# Reshaping a minibinder for a Blautia HPr domain-containing protein

The target is an HPr domain-containing protein from Blautia.

Target sequence: MKKQTITISDLEKSCKHPFSELVGTACRFQSKILLSCGETQINAKSIMGVMAFNLSPGTSIDIIAEGPDEDMAVKAIEAFLLCR

Starting binder: SNMTIKDYAEFFIILLDMMADEASGEPSETFREIANTLKSGPGPTIPRLKEARKKLKKVRDRSDISEQMRKATQKLIRIAERIISEKKANS

The predicted pose of the binder on its target:
């Protein structure tokens, strides 16, 4: 299991379709990927989950990945959410 | 790069199709119907976006959907409202 805490950047400034692109990025990995804020956890591979989650700029969240590619999965989601 | 009104409308349509793929039953049919309407003819006109918003509010207000679907649908409503507002400001 790999866990990383980040503060979300302004995704709309760097990406036209942030929710769909986040889901697309997450779906490239075999690992289970969760986004967590407080007591709310969502599946990053689910558009419904991502749409229900608070992705506002300045929000502090945890990225949680578990699986064979968990390190690469966390790095990719982190890079996306930080607009790198 | 800043998103244009056209970019927001494309974004909205993509999200509706993805929600339709993931949902089932009447909510899924509603998301798909809205997406198909907005892809056709004159595209995402203000009257069509207002009708979409009305249909999405009906989905949101159902008693038989998950809290996750309710929150996701509410965000779709806010996106529709943003597009309507931007189109009126630029008319």
């Amino acid at each position: 299991m790999k866990k990383q805490t980040i503060t979300i950047s302004d995704l709309e400034k760097s990406c036209k379709h942030p929710f769909s692109e986040l889901v697309g990025t997450a779906c490239r990995f075999q690992s289970k990927i969760l986004l967590s804020c407080g007591e709310t956890q969502i599946n990053a591979k689910s558009i419904m989950g991502v749409m229900a989650f608070n992705l506002s700029p300045g929000t502090s969240i945890d990225i949680i990945a578990e699986g064979p590619d968990e390190d690469m999965a966390v790095k990719a989601i982190e890079a996306f959410l930080l607009c790198r | 790069s800043n998103m244009t009104i056209k970019d927001y409308a494309e974004f909205f349509i993509i999200l509706l199709d993805m929600m339709a793929d993931e949902a089932s039953g009447e909510p899924s049919e509603t998301f798909r119907e809205i997406a198909n309407t907005l892809k056709s003819g004159p595209g995402p006109t203000i009257p069509r976006l207002k009708e979409a918003r009305k249909k999405l509010k009906k989905v949101r207000d159902r008693s038989d959907i998950s809290e996750q679907m309710r929150k996701a649908t509410q965000k779709l409503i806010r996106i529709a409202e943003r597009i309507i507002s931007e189109k009126k400001a630029n008319s």

Every structure and outcome here is computed, and none rests on a binding measurement.

## The surface around target M48

The first variant, I5V/Q68E/M69F, is predicted to be neutral for binding. Binder position 5 has no steady contact with either side chain. E68 lies against target M48, G49 and A52 as the glutamine did, and F69 takes over the methionine's contact with M48. The starting design remains the reference.

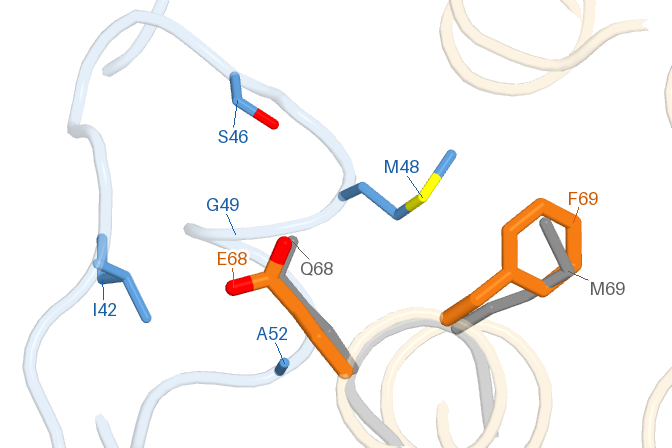
Q68E and M69F near target M48, G49 and A52, with old side chains gray, new ones orange and target residues blue. Dashes in these pictures mark polar contacts in a single prediction; some don't hold up in repeat predictions, and the text doesn't count them.

E10H/E22F/Q68S is a large predicted regression, with no reliable placement on the target. In the reference, binder E10 only grazes target H17, whereas E22, on helix 1, hydrogen-bonds to target S46 and the backbone of I47 and M48. Phenylalanine cannot make those bonds, a plausible cause, though serine also shortens the side chain that covered target G49.

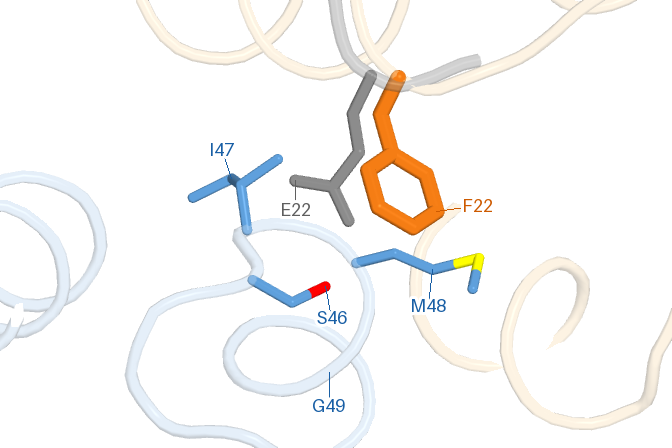
E22F beside target S46, I47, M48 and G49.

With M19L/E22L/K71P, the binder is expected to fall far short of the reference, again without a trustworthy pose. Binder M19 lay on target I47, M48 and M51, and K71 on A52. Leucine removes the E22 hydrogen bonds, and proline may distort helix 4, so there is more than one suspect.

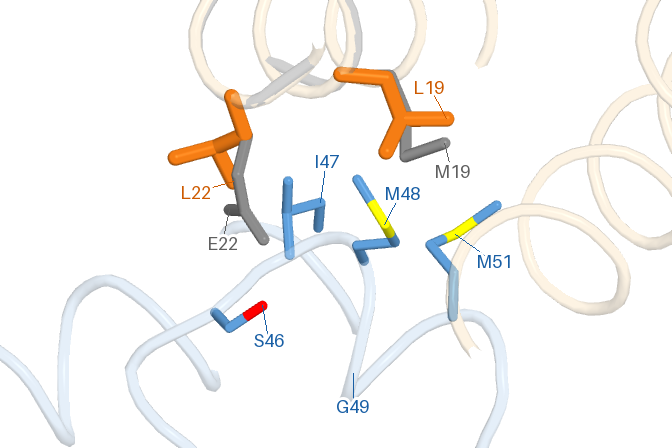
E22L and M19L, overlaid on the earlier pose, near target S46, I47, M48 and M51.

## The hydrophobic patch at target F19 and M51

For I14Q/L15W/A72F, the prediction is strongly destabilizing for binding, and no convincing complex emerges. Binder I14 only brushed target H17 and S20, but L15 sat against F19, I47 and M51, and A72 against M48. Two large rings in that space probably keep the helices from seating.

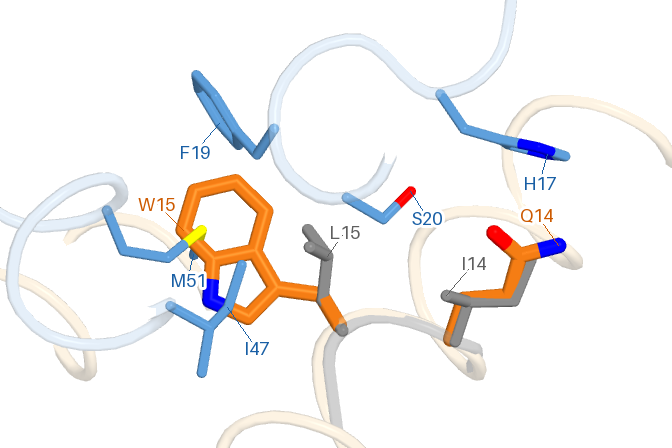
L15W and I14Q, overlaid on the earlier pose, near target H17, F19, S20, I47 and M51.

F11M/K71R/K75M is a predicted improvement and becomes the reference. Binder M75 keeps the lysine's contacts with target F19 and M51 but gives up its hydrogen bonds to the backbone of M51 and F53. R71 still rests on target A52, which binder Q68 no longer touches, and M11 only skims the target H17–P18 stretch where phenylalanine packed. An uncharged side chain at 75 may suit the greasy patch, but the contacts show no obvious gain, and the three changes share the credit.

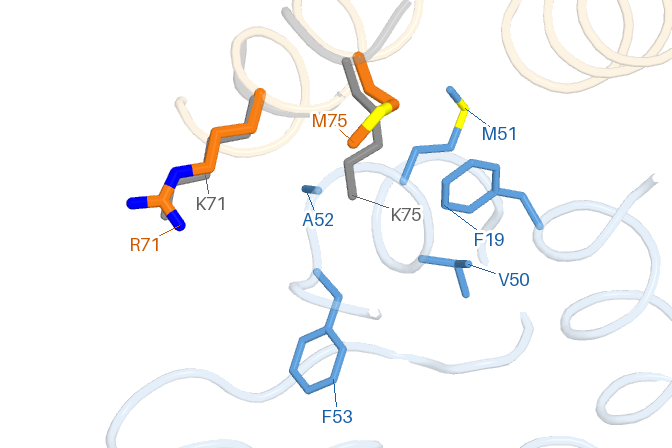
K75M and K71R near target F19, M51, A52 and F53.

Carrying M11Y/E22I/L76S, the binder should do far worse by prediction. Y11 gains packing on target H17, P18 and F19 and a hydrogen bond to the F19 backbone. However, I22 keeps the glutamate's packing without its hydrogen bonds, S76 nearly loses the leucine's hold on target M51, and binder M19 leaves target I47. Those losses seem to outweigh the tyrosine.

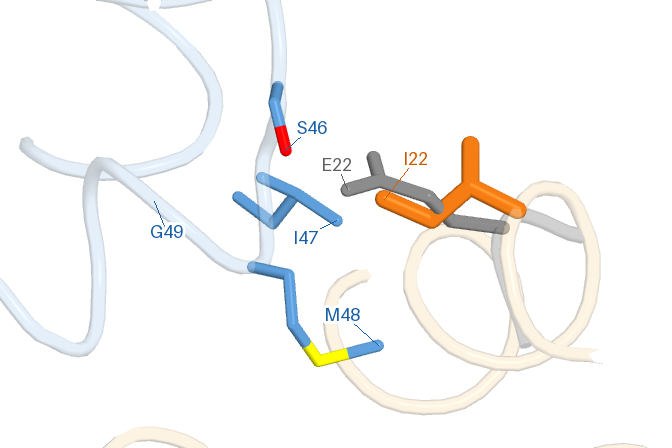
E22I beside target S46, I47, M48 and G49.

## The edge at target E12

Y8R/M69L/E86L comes out neutral for predicted binding. Binder R8 replaces the tyrosine's hydrogen bond to target E12 with a salt bridge, L69 still meets target M48, and position 86 stays off the interface. A charge pair at an edge competes with water, which may limit its value.

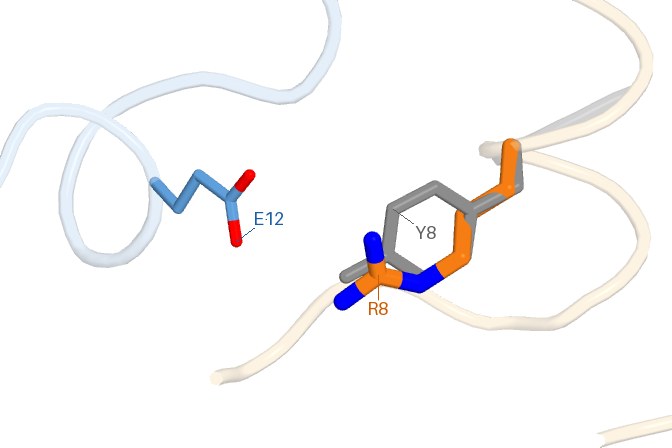
Y8R beside target E12.

Y8R/E86L/K88E likewise shows no real computed change from the reference. The same salt bridge forms, and binder positions 86 and 88 have no lasting contact before or after. Neither of these two variants is carried forward.

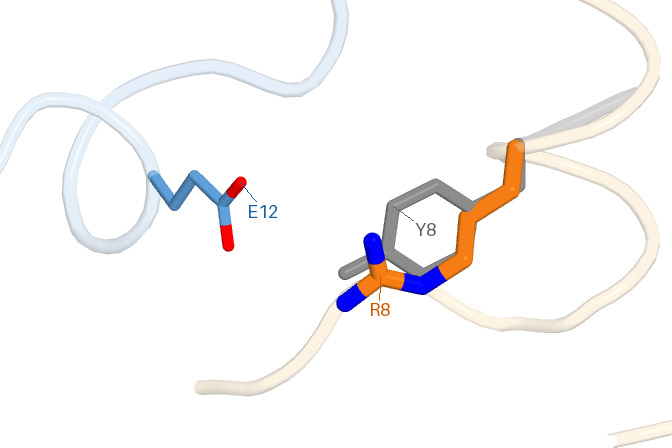
Y8R and the target's E12.

## Packing between helices 1 and 4 and the target

As long as L15M/Q68M/L76W is included, the binder is predicted to underperform badly. Each new side chain keeps its predecessor's target partners: F19, I47 and M51 for position 15, M48 and G49 for 68, and M51 for 76. Yet binder M19 loses target M51, and binder M75 loses target F19. The bulky tryptophan may be wedging its neighbors away.

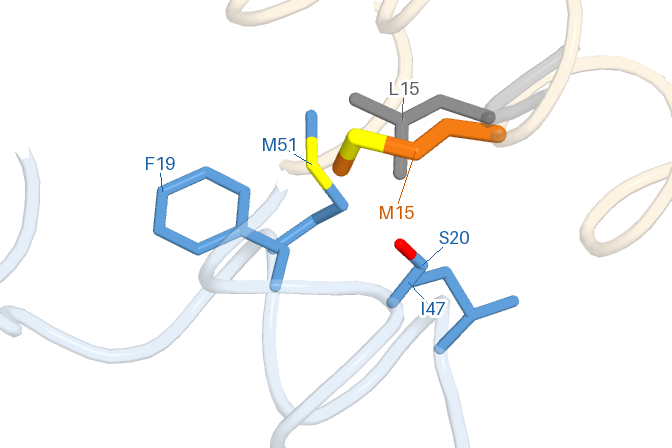
L15M among target F19, S20, I47 and M51.

The modelled verdict on M11Y/M69A/M75Q is neutral. Binder Y11 again packs more fully than methionine and bonds to the target F19 backbone, while A69 still reaches target M48. Q75 keeps target F19 and M51 and adds a bond to the M51 backbone, and binder Q68 gains one to G49. Extra hydrogen bonds bring no net gain, but tyrosine is evidently tolerable, which points to E22I or L76S in the earlier loss.

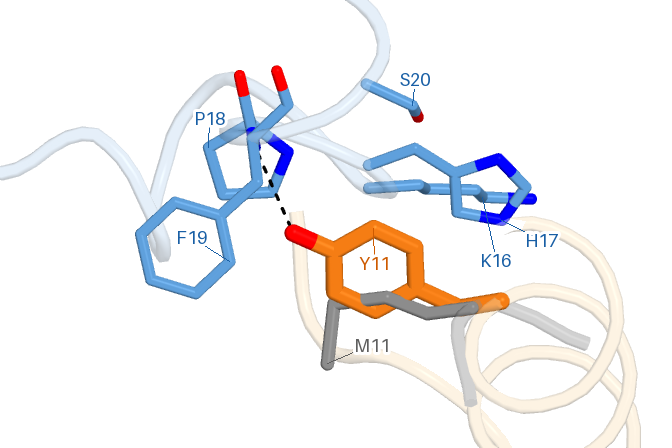
M11Y near target H17, P18 and F19.

Y8R/L15A/T37V improves on the reference in the prediction and replaces it. Binder R8 forms its salt bridge with target E12, and position 37, on helix 2, stays clear of the target. A15 touches only target M51, where leucine also reached F19 and I47. Meanwhile binder M11 settles onto target P18 and F19, and I14 onto H17, although binder M19 loses target M51 and E22 its packing on M48. Since Y8R was in two neutral variants, I suspect the alanine lets helix 1 reseat, but an effect of T37V on the fold cannot be excluded.

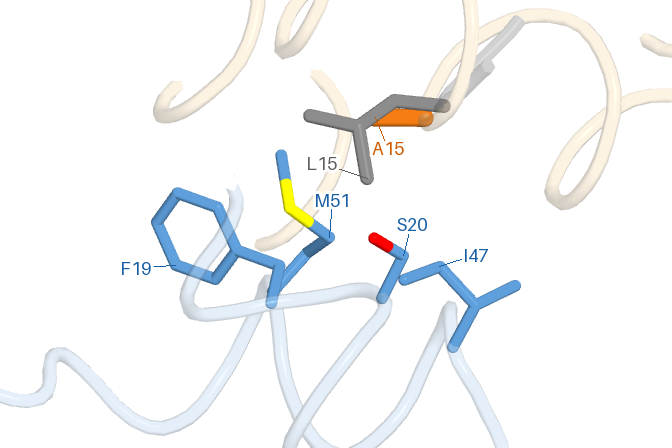
L15A among target F19, S20, I47 and M51.

With E10F/A15V/A72L, the binder is expected to trail far behind, and its pose shifts. F10 keeps the glutamate's contact with target H17, and V15 stays on M51. L72, however, scarcely reaches target M48, where alanine nestled against M48, M51 and A52. A larger residue making less contact suggests that it does not fit.

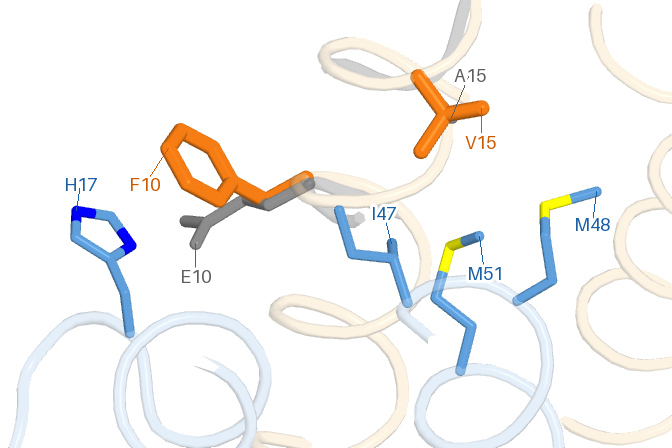
A15V and E10F near target H17 and M51, with the old binder overlaid on the new pose.

## The polar contacts at target K16 and S46

D7W/M11Y/E22Q is predicted to be strongly destabilizing for binding, with the binder docked differently. Position 7 trades its salt bridge to target K16 for packing on H17 and F19, Y11 sits on target M51 instead of the methionine's H17–F19 stretch, and Q22 has no steady partner. Glutamine resembles glutamate in shape, so the charge may matter, but two polar anchors go at once.

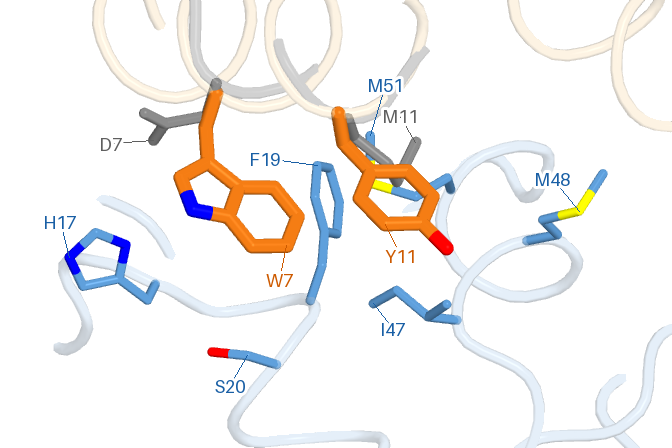
M11Y and D7W near target H17, F19 and M51, with the old binder overlaid on the new pose.

## Helix 4 against target M48, M51 and A52

E10K/A72G/L76D is a steep computed regression. Binder K10 loses the glutamate's contact with target H17, and G72 and D76 make only glancing contact with target M51, on which both predecessors packed. Glycine tends to loosen a helix, and aspartate puts a charge beside a hydrophobic side chain, so either could contribute.

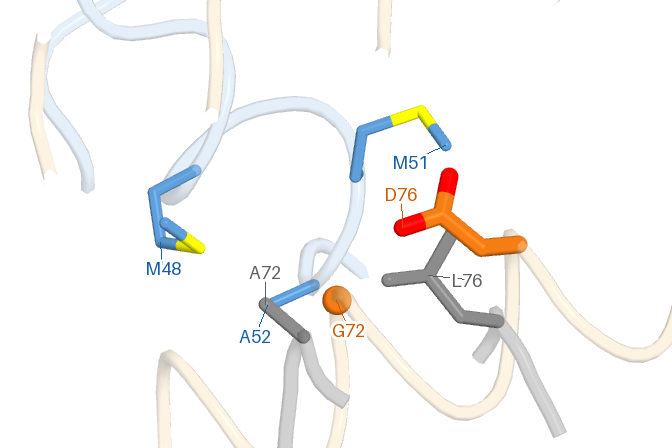
A72G and L76D near target M48, M51 and A52.

A binder with A15R/A72I/M75A is predicted to lag far behind and finds no dependable pose. Both alanines lay against target M51, where a long charged arginine and a branched isoleucine are probably hard to accommodate. Trimming binder M75 also removes the side chain that covered target F19 and M51.

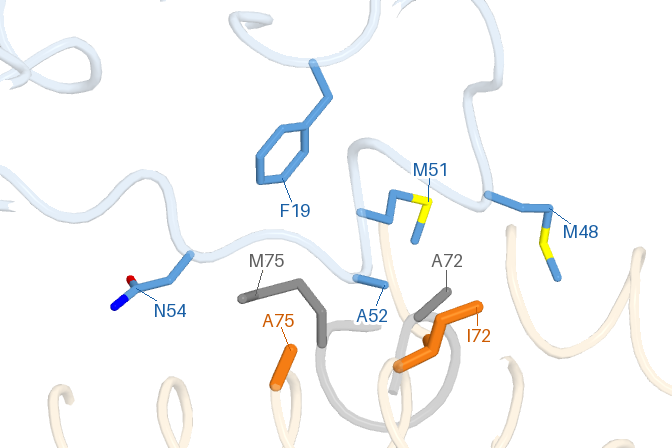
A72I and M75A near target F19, M48, M51 and A52.

For E10K/A23L/Q68K, the computed verdict is strongly destabilizing, and the placement is uncertain. Binder E10 lay on target H17, A23 grazed M48, and Q68 covered M48 and G49. Added positive charge or crowding by leucine could be responsible, but the contacts cannot decide between them.

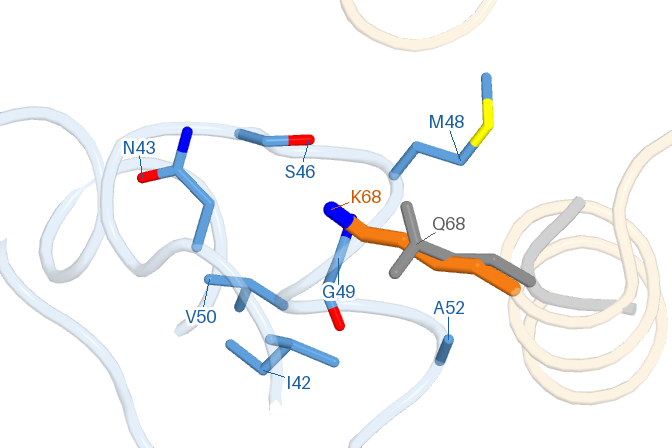
Q68K, overlaid on the earlier pose, near target S46, M48, G49 and A52.

D7E/M69L/A72M also falls far below the reference in the prediction, with no credible complex. M69L appeared in a neutral variant, and E7 retains the charge that paired with target K16, though at a longer reach. That leaves methionine in the alanine's tight spot against target M48, M51 and A52 as the likeliest cause.

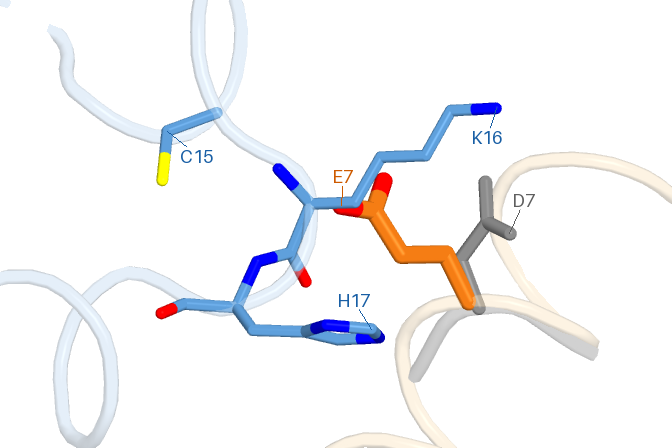
D7E, overlaid on the earlier pose, near target C15, K16 and H17.

With M69E/I79M/K88E, the binder is expected to track the reference closely. E69 still meets target M48, M79 replaces isoleucine on target F19, and position 88 stays out of contact. Binder M19 regains target M51 and E22 its packing on M48, while binder M11 loses target F19 and A72 loses A52. These exchanges appear to cancel, and the reference stands.

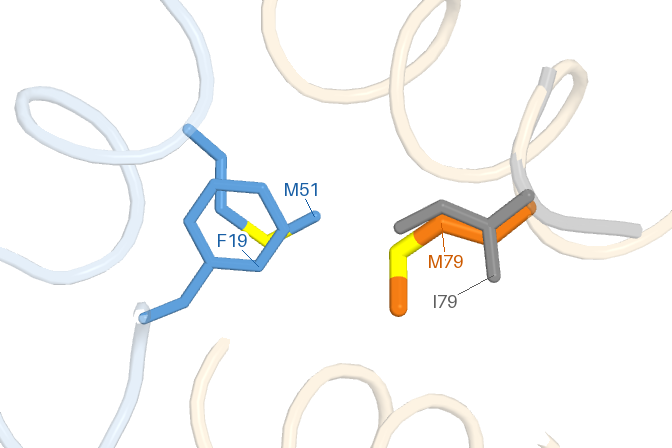
I79M beside target F19 and M51.

## The whole interface

The best design combines F11M/K71R/K75M with Y8R/L15A/T37V. It is predicted to bind far better than the start, with a confidently modelled interface.

Final binder: SNMTIKDRAEMFIIALDMMADEASGEPSETFREIANVLKSGPGPTIPRLKEARKKLKKVRDRSDISEQMRRATQMLIRIAERIISEKKANS

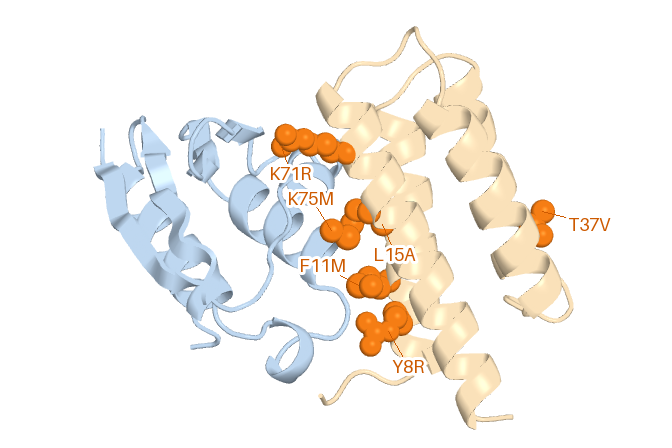
The final complex, with the target pale blue, the binder pale orange and side chains that differ from the start as orange spheres.

The predictions favor a close hydrophobic fit over target F19, I47, M48 and M51. Binder M11, M18, M19, M75, L76 and I79 supply the cover, with alanines at 15 and 72 where space appears tight. Leucine is workable at 15, and tyrosine at 11 and glutamine at 75 can be tolerated. Every variant replacing A72 or L76 fares far worse, although always alongside other changes.

Around that patch, the models favor glutamate at binder position 22, bonded to target S46 and the I47–M48 backbone; every variant lacking it also drops sharply. Binder D7 pairs with target K16, E10 rests on H17, R8 and R82 pair with E12, and R71 hydrogen-bonds to T40, though none is shown to help on its own. Position 69 is permissive, accepting small, aromatic and acidic residues.

The things to avoid, on these predictions, are losing the carboxylate at 22, adding bulk at 15 or 72, shrinking 72 to glycine, and putting polar or oversized side chains at 76. More hydrogen bonds and larger side chains do not by themselves improve predicted binding to this target.